The target is a KTSC domain-containing protein from Pseudomonadota.

Target sequence: MPIIPMIEVESSQIHSIGHDPNSNTLAIRFYRGFGSKKQPGATYHYEHFNADDYEAFRNAESKGKHFGAQIKPFASKHPYTRVAD

Starting antibody Fv, numbered sequentially along each chain: VH: EVQLVQSGAEVKKPGASVKVSCKASGYTFSSYAMHWVRQAPGQGLEWIGGINLGTGNTKYRQKFQGRVTMTADTSTSTVYMELSSLRSEDTAVYYCARVPDYDDYFVFSDVLHVWGQGTLVTVSS VL: DVQVTQSPSSLSASVGDRVTITCRSSQSLEDFAGQNHLSWYLHKPGKAPQLLIYEADIVNSGVPDRFSGSGSGTDFTLTISSLQPEDFATYYCMQDYTSPLTFGQGTKVEIK

Co-folded model of the target and the binder:
Amino acid sequence: MPIIPMIEVESSQIHSIGHDPNSNTLAIRFYRGFGSKKQPGATYHYEHFNADDYEAFRNAESKGKHFGAQIKPFASKHPYTRVAD
Amino acid sequence: EVQLVQSGAEVKKPGASVKVSCKASGYTFSSYAMHWVRQAPGQGLEWIGGINLGTGNTKYRQKFQGRVTMTADTSTSTVYMELSSLRSEDTAVYYCARVPDYDDYFVFSDVLHVWGQGTLVTVSS
Amino acid sequence: DVQVTQSPSSLSASVGDRVTITCRSSQSLEDFAGQNHLSWYLHKPGKAPQLLIYEADIVNSGVPDRFSGSGSGTDFTLTISSLQPEDFATYYCMQDYTSPLTFGQGTKVEIK
């Protein structure tokens, strides 16, 4: 599993994001839980996520809204795998 | 802390409609959902439908499609469920329940975190 | 629709007993973010349901430590490590992986 550098973001549902432009791989680490039980969860890699796609995501005012509108509905376009931690 | 307070019990005749309200307090309005669940006497819990308070979008269980309407009034933090063409089998306690407060307008999960006290609707001829 | 089936339908137990309840889904409840969309609720007559466990194994705030959840994919378990008098109730699992949201049939836990 390739290691992709991550940056933390301001989101209730996304902990950190990263991108590998050589493999066009988006990495997202999600939170688990809410309120006092909220904690970083697993990291996922999404394929076929080019640099333009990442720039749009990175610059979104809300990463959660962007993910829900632009990434989640297109899961067949972006196959994903859980990164072993 | 979020509290949900529902309108009082209703007695209706078959063919009538009922509108149950659910008023929320203790949070800022954002992209969360409110759901309605009922329990008929001697039965388990049954999901009716839900409304996304940020978008106004609704989803209903198919058996209620065409008979149920869910609406929200954001100025009063109140959600309504209206069920029409009532039948005796619609006799139940109706609950509102909402998902956790998410602050970036996307809901990954429809966990029913906070529940209203319930509203008994009795449909009898 | 996704079906979730609880076992057992009812059980009798004594205060202090360890109780386990299972919930099986007709398909995996694990999403693209690794969350298992399974939650557990406690329901007593005349009261609103109460959230106990969400995301399969996260204990909701204010829920006593004797409650725990486990499982992933299609098989899930609620455990009460030492049953207390206030725990006699009906327990429901619910999936929120896909619409419509569906509940298990319920498990009634009675005092022996």

Every structure and every effect on binding here is a computed prediction, presumably a sensible guess but never measured.

What happens if we pair heavy F106Y with light H37V? Little change in binding is expected, so the starting design remains the incumbent, the one we build on until another beats it. Heavy Phe106 lies against target Gly64, Gly68 and Lys72 and makes a backbone hydrogen bond to Gln13, whereas tyrosine only grazes Gln13. Light position 37 has no lasting contact either way. The contacts do not explain why the losses are tolerated.

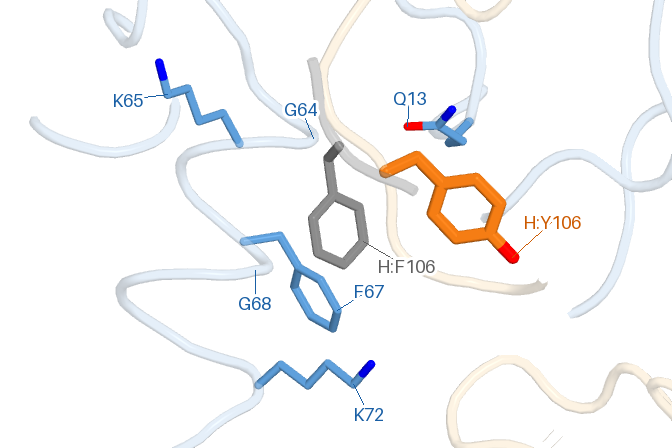
Heavy F106Y, with the old side chain gray, the new one orange and target residues, including Gln13, Gly64 and Lys72, blue. Each close-up shows one of several predicted models, with close polar atoms joined by dashes; a bond that most other predictions lack is treated as absent in the text.

Does removing one methylene, with light Q35N, matter? It is expected to hurt. Both amides merely brush the target, but heavy Tyr102 and Phe106 lose contacts with target Gln13, suggesting an indirect cost.

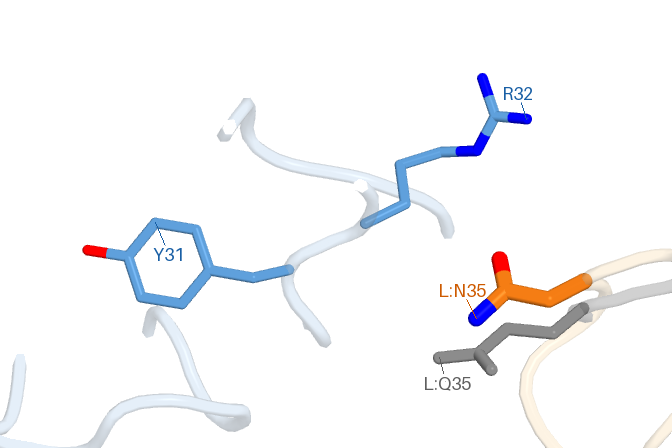
Light Q35N beside target Tyr31 and Arg32.

How about two conservative mutations, heavy Y102F and light I58L? Together they are expected to hurt. In the incumbent, heavy Tyr102 rests on target Gln13, and light Ile58 on target Arg32 and Lys37. The new design cannot be placed reliably, and neither mutation can be singled out.

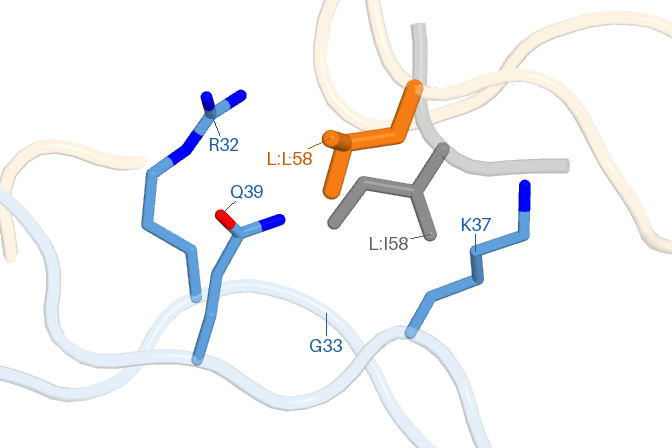
Light I58L near target Arg32 and Lys37.

Can histidine stand in for tyrosine, as in light Y54H? We should expect this to hurt. Both rings at this framework position touch target Gly33 and Phe34, but only tyrosine hydrogen-bonds to the Phe34 backbone. Histidine probably lacks the reach.

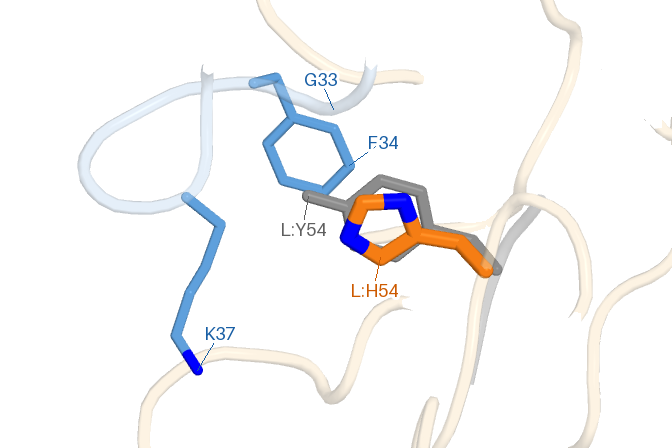
Light Y54H with target Gly33, Phe34 and Lys37.

What if two rings go at once, through heavy Y102L and light Y54S? The pair is expected to hurt. Leucine hardly reaches target Gln13, while serine skims target Phe34 without the hydrogen bond. Losing broad aromatic surfaces may be costly at either site.

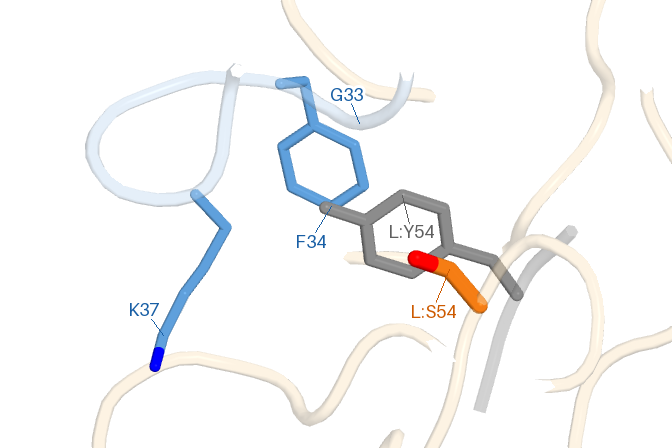
Light Y54S with target Gly33, Phe34 and Lys37.

What does a smaller, more polar ring do in CDR-H3, with heavy F106H? The expectation is that it hurts. Histidine keeps none of phenylalanine's contacts, while heavy Asp104 loses its hydrogen bond to target Ser11 and heavy Phe108 leaves target Phe30. Since tyrosine also shed contacts here in a neutral design, these wider losses may matter more.

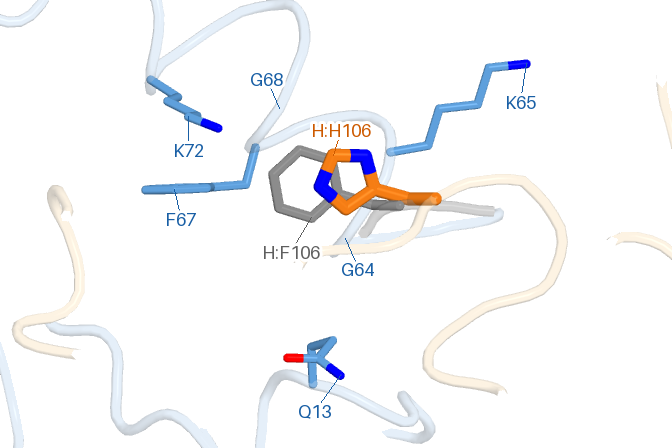
Heavy F106H near target Gln13, Gly64, Gly68 and Lys72.

And light N60V, in CDR-L2? This too is expected to hurt. The asparagine only brushes target Phe34 and Lys37, and the valine design has no dependable placement, so the contacts offer no explanation.

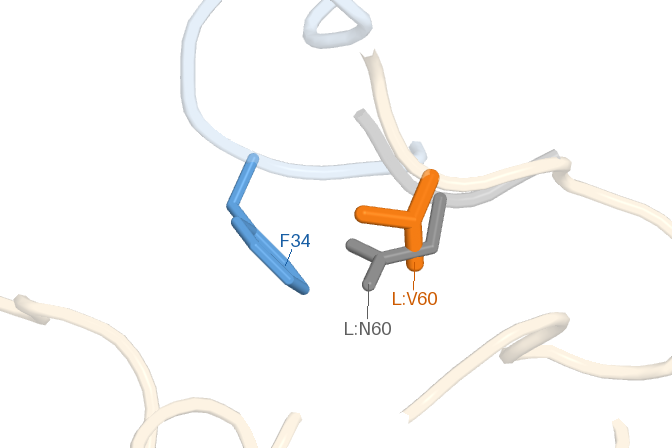
Light N60V beside target Phe34.

Where does heavy Y105D with light N60W take us? The combination is expected to hurt. Aspartate keeps tyrosine's contact with target Lys65 and adds a hydrogen bond to Ser62, and tryptophan settles against target Phe34. Yet heavy Tyr102, Phe106 and Phe108 each lose a contact with target Gln13, which may outweigh the gains.

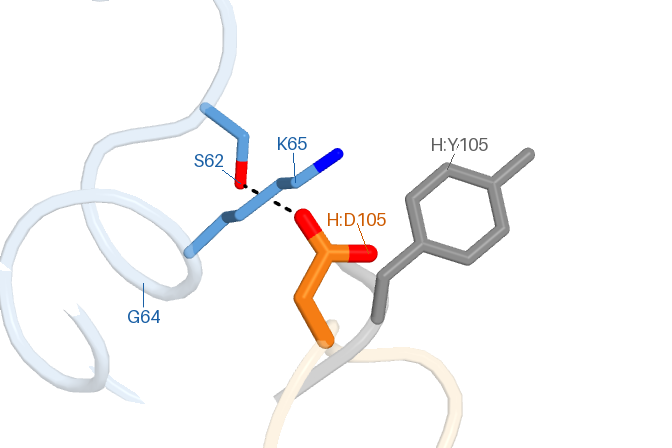
Heavy Y105D with target Ser62, Gly64 and Lys65.

What comes of larger rings, heavy F106W and light Y54W? They are expected to hurt badly. The original rings lie against target glycines, including Gly64 and Gly33, where extra bulk might crowd the backbone. Without a trustworthy structure, that remains a guess.

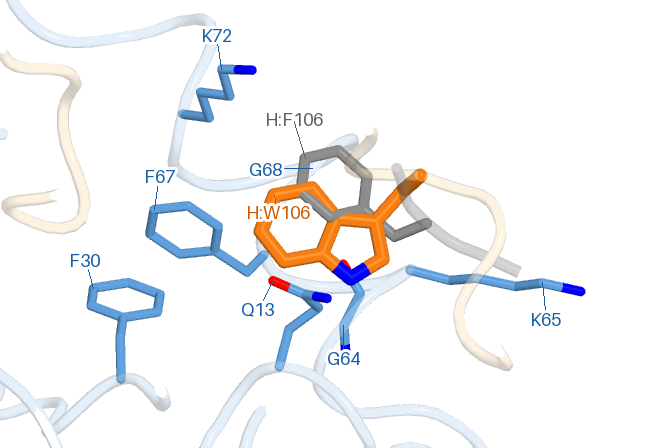
Heavy F106W near target Gln13, Gly64, Phe67 and Lys72.

Suppose we enlarge a CDR-L1 side chain with light A33W? That is expected to hurt. Alanine touches target Phe30, and tryptophan adds Phe67 and Lys72. However, heavy Asp103 and Phe108 lose hydrogen bonds to target Ser12 and Gln13, respectively, so one loop seems to gain at another's expense.

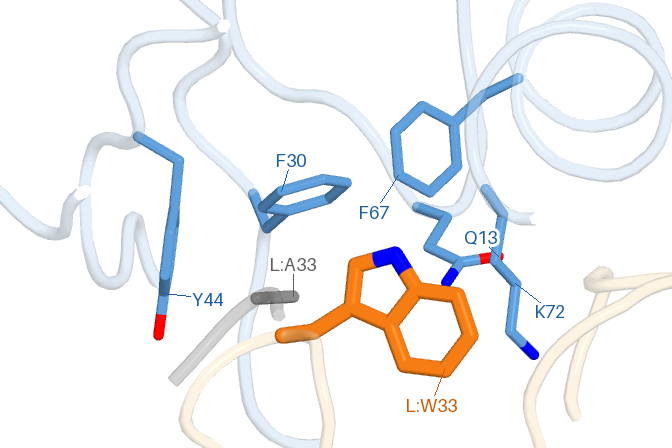
Light A33W with target Phe30, Phe67 and Lys72.

How do heavy F108R and light V59L fare? Predicted binding is about unchanged, and the incumbent stays. Arginine gives up phenylalanine's contacts with target Gln13, Phe30 and Phe67, while leucine preserves valine's backbone hydrogen bond to target Lys37. Perhaps in compensation, heavy Phe106 reaches target Phe30 and light Glu30 forms a salt bridge with target Arg82.

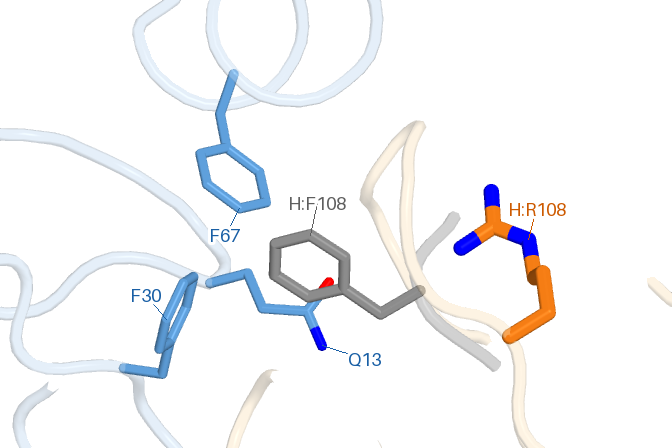
Heavy F108R with target Gln13, Phe30 and Phe67.

What about heavy P100I, early in CDR-H3? It is expected to hurt a great deal. Proline sits against target Phe34, and the isoleucine design finds no convincing fit. Proline restricts its own backbone, so it may also shape the loop.

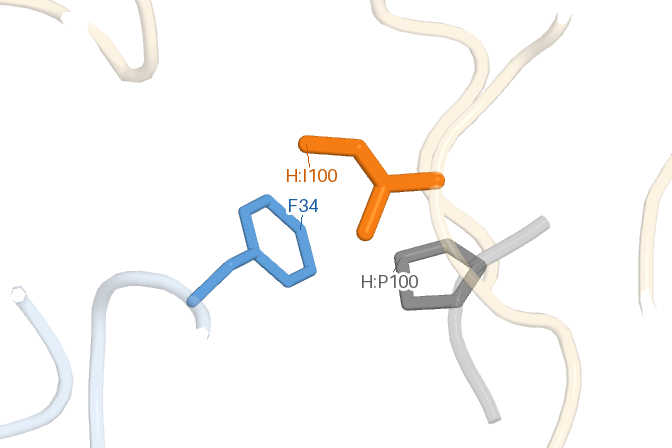
Heavy P100I beside target Phe34.

Would a negative charge suit CDR-L2, through light I58E? The mutation is expected to hurt severely. Isoleucine leans on target Arg32 and Lys37, whose positive tips sit on long hydrocarbon stems. Those stems may prefer a nonpolar neighbour, though the glutamate structure is too uncertain to show it.

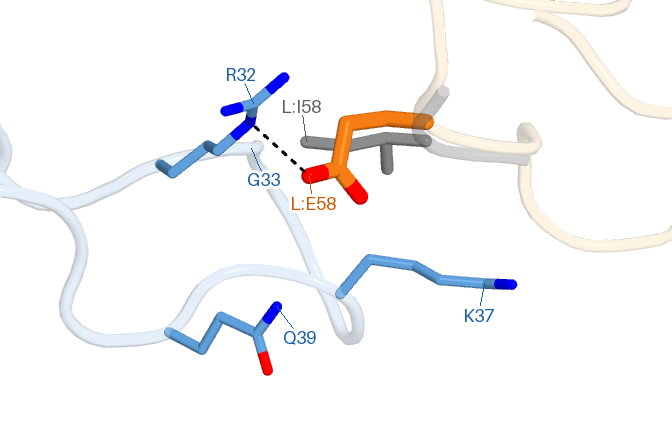
Light I58E near target Arg32 and Lys37.

What follows from heavy P100V with light Q35F? Expect the two to hurt. Phenylalanine engages target Phe30, Tyr31 and Arg32, where glutamine just grazed Tyr31. But valine loses most of proline's contact with target Phe34, and CDR-H3 drops hydrogen bonds to target Ser12 and Gln13, apparently a poor trade.

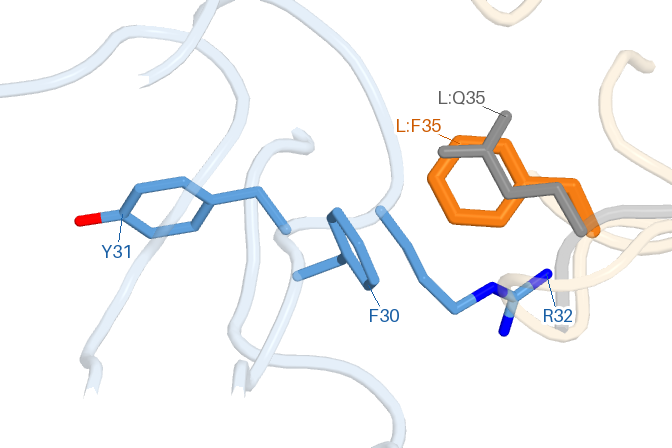
Light Q35F with target Phe30, Tyr31 and Arg32.

Would a negative charge suit CDR-H3, through heavy Y102E? It is expected to help, and this design becomes the incumbent. Where tyrosine rested on target Gln13, glutamate lies along target Phe34 and hydrogen-bonds to the Gly35 backbone. Its stem can pack while its carboxylate accepts a hydrogen bond, which plausibly outweighs contacts lost by heavy Asp103 and Phe106.

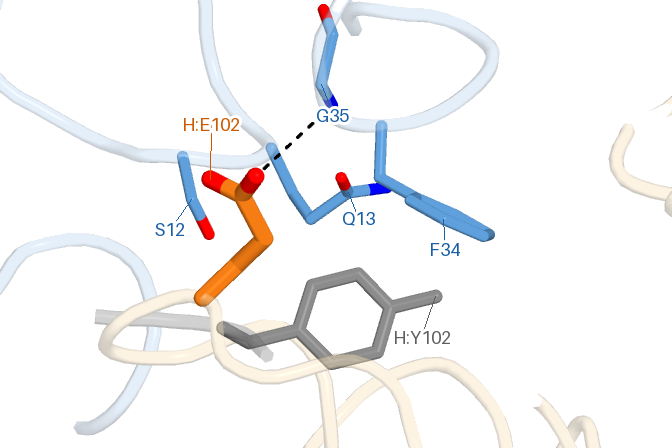
Heavy Y102E with target Gln13, Phe34 and Gly35.

With that mutation carried forward, what does the added hydroxyl of light F32Y do? It is expected to hurt. Phenylalanine nestles among target Tyr46, Phe67, Ile71, Lys72, Ala75 and Tyr80. Tyrosine keeps the backbone hydrogen bond to Tyr46 but stops packing against Tyr46 and Ile71, suggesting that this largely nonpolar pocket accommodates a hydroxyl poorly.

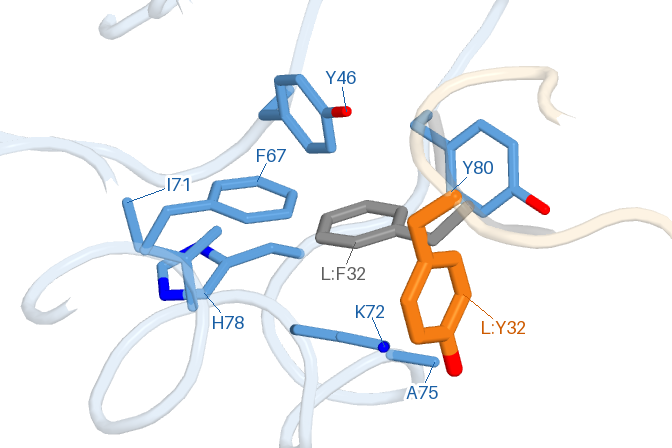
Light F32Y among target Tyr46, Phe67, Ile71 and Tyr80.

How does the loop respond to heavy P100G? The change is expected to hurt. Glycine scarcely meets target Phe34, the antibody shifts, and heavy Glu102 lets go of target Phe34 and Gly35. As with isoleucine and valine, proline's shape and stiffness are probably missed.

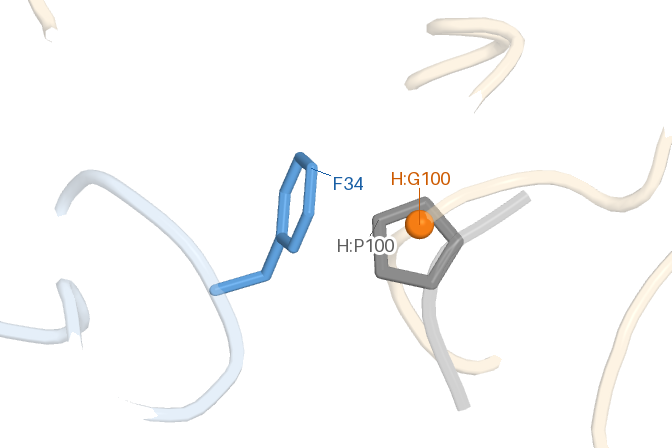
Heavy P100G beside target Phe34, with the old binder laid onto the new pose.

What do heavy V107Y and light T98S bring? They are expected to help, giving a new incumbent. Tyrosine lies against the target helix at Gly64 and Lys65, which valine only skimmed. Light position 98, in CDR-L3, has no stable contact before or after, while light Asp31 gains a salt bridge to target Lys72. A flat ring suits the surface a glycine leaves open, but neither mutation is tested alone, so the credit stays with the pair.

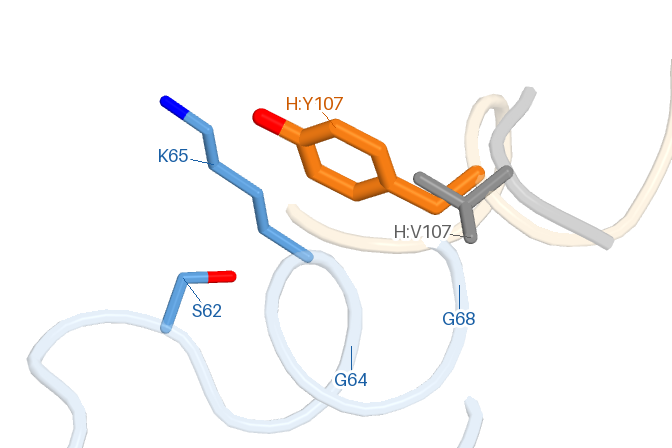
Heavy V107Y with target Ser62, Gly64, Lys65 and Gly68.

The best design overall carries heavy Y102E, heavy V107Y and light T98S. It is predicted to bind far better than the start, with moderate confidence in the modelled interface.

Final sequence: VH: EVQLVQSGAEVKKPGASVKVSCKASGYTFSSYAMHWVRQAPGQGLEWIGGINLGTGNTKYRQKFQGRVTMTADTSTSTVYMELSSLRSEDTAVYYCARVPDEDDYFYFSDVLHVWGQGTLVTVSS VL: DVQVTQSPSSLSASVGDRVTITCRSSQSLEDFAGQNHLSWYLHKPGKAPQLLIYEADIVNSGVPDRFSGSGSGTDFTLTISSLQPEDFATYYCMQDYSSPLTFGQGTKVEIK

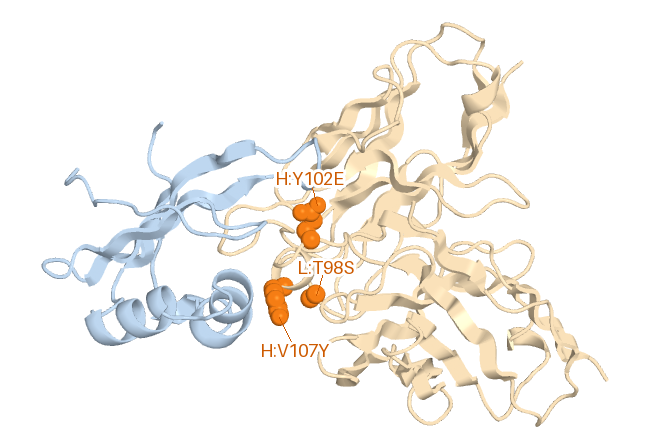
The final complex, with the target pale blue, the binder pale orange and side chains that differ from the start as orange spheres.

So what does this target want? Along its stretch from Arg32 to Lys37, the predictions favor proline at heavy 100, glutamate at heavy 102 and tyrosine at light 54, all gathered around target Phe34, with the last two hydrogen-bonding to the target backbone. Nearby, nonpolar light Ile58 supplies packing, while acidic light Glu55 and Asp57 pair with target Arg32.

On the face around target Phe30 and Phe67, they favor phenylalanine at light 32 and a small residue at light 33. In the best design, aromatic heavy Tyr107 and Phe108 cover the helix at target Gly64, and heavy Asp104 hydrogen-bonds to target Ser11, Ser12 and Ser62.

The predictions argue against replacing heavy Pro100 or light Tyr54, placing an acid at light 58, adding a hydroxyl at light 32, and adding bulk that gains local contacts while loosening CDR-H3.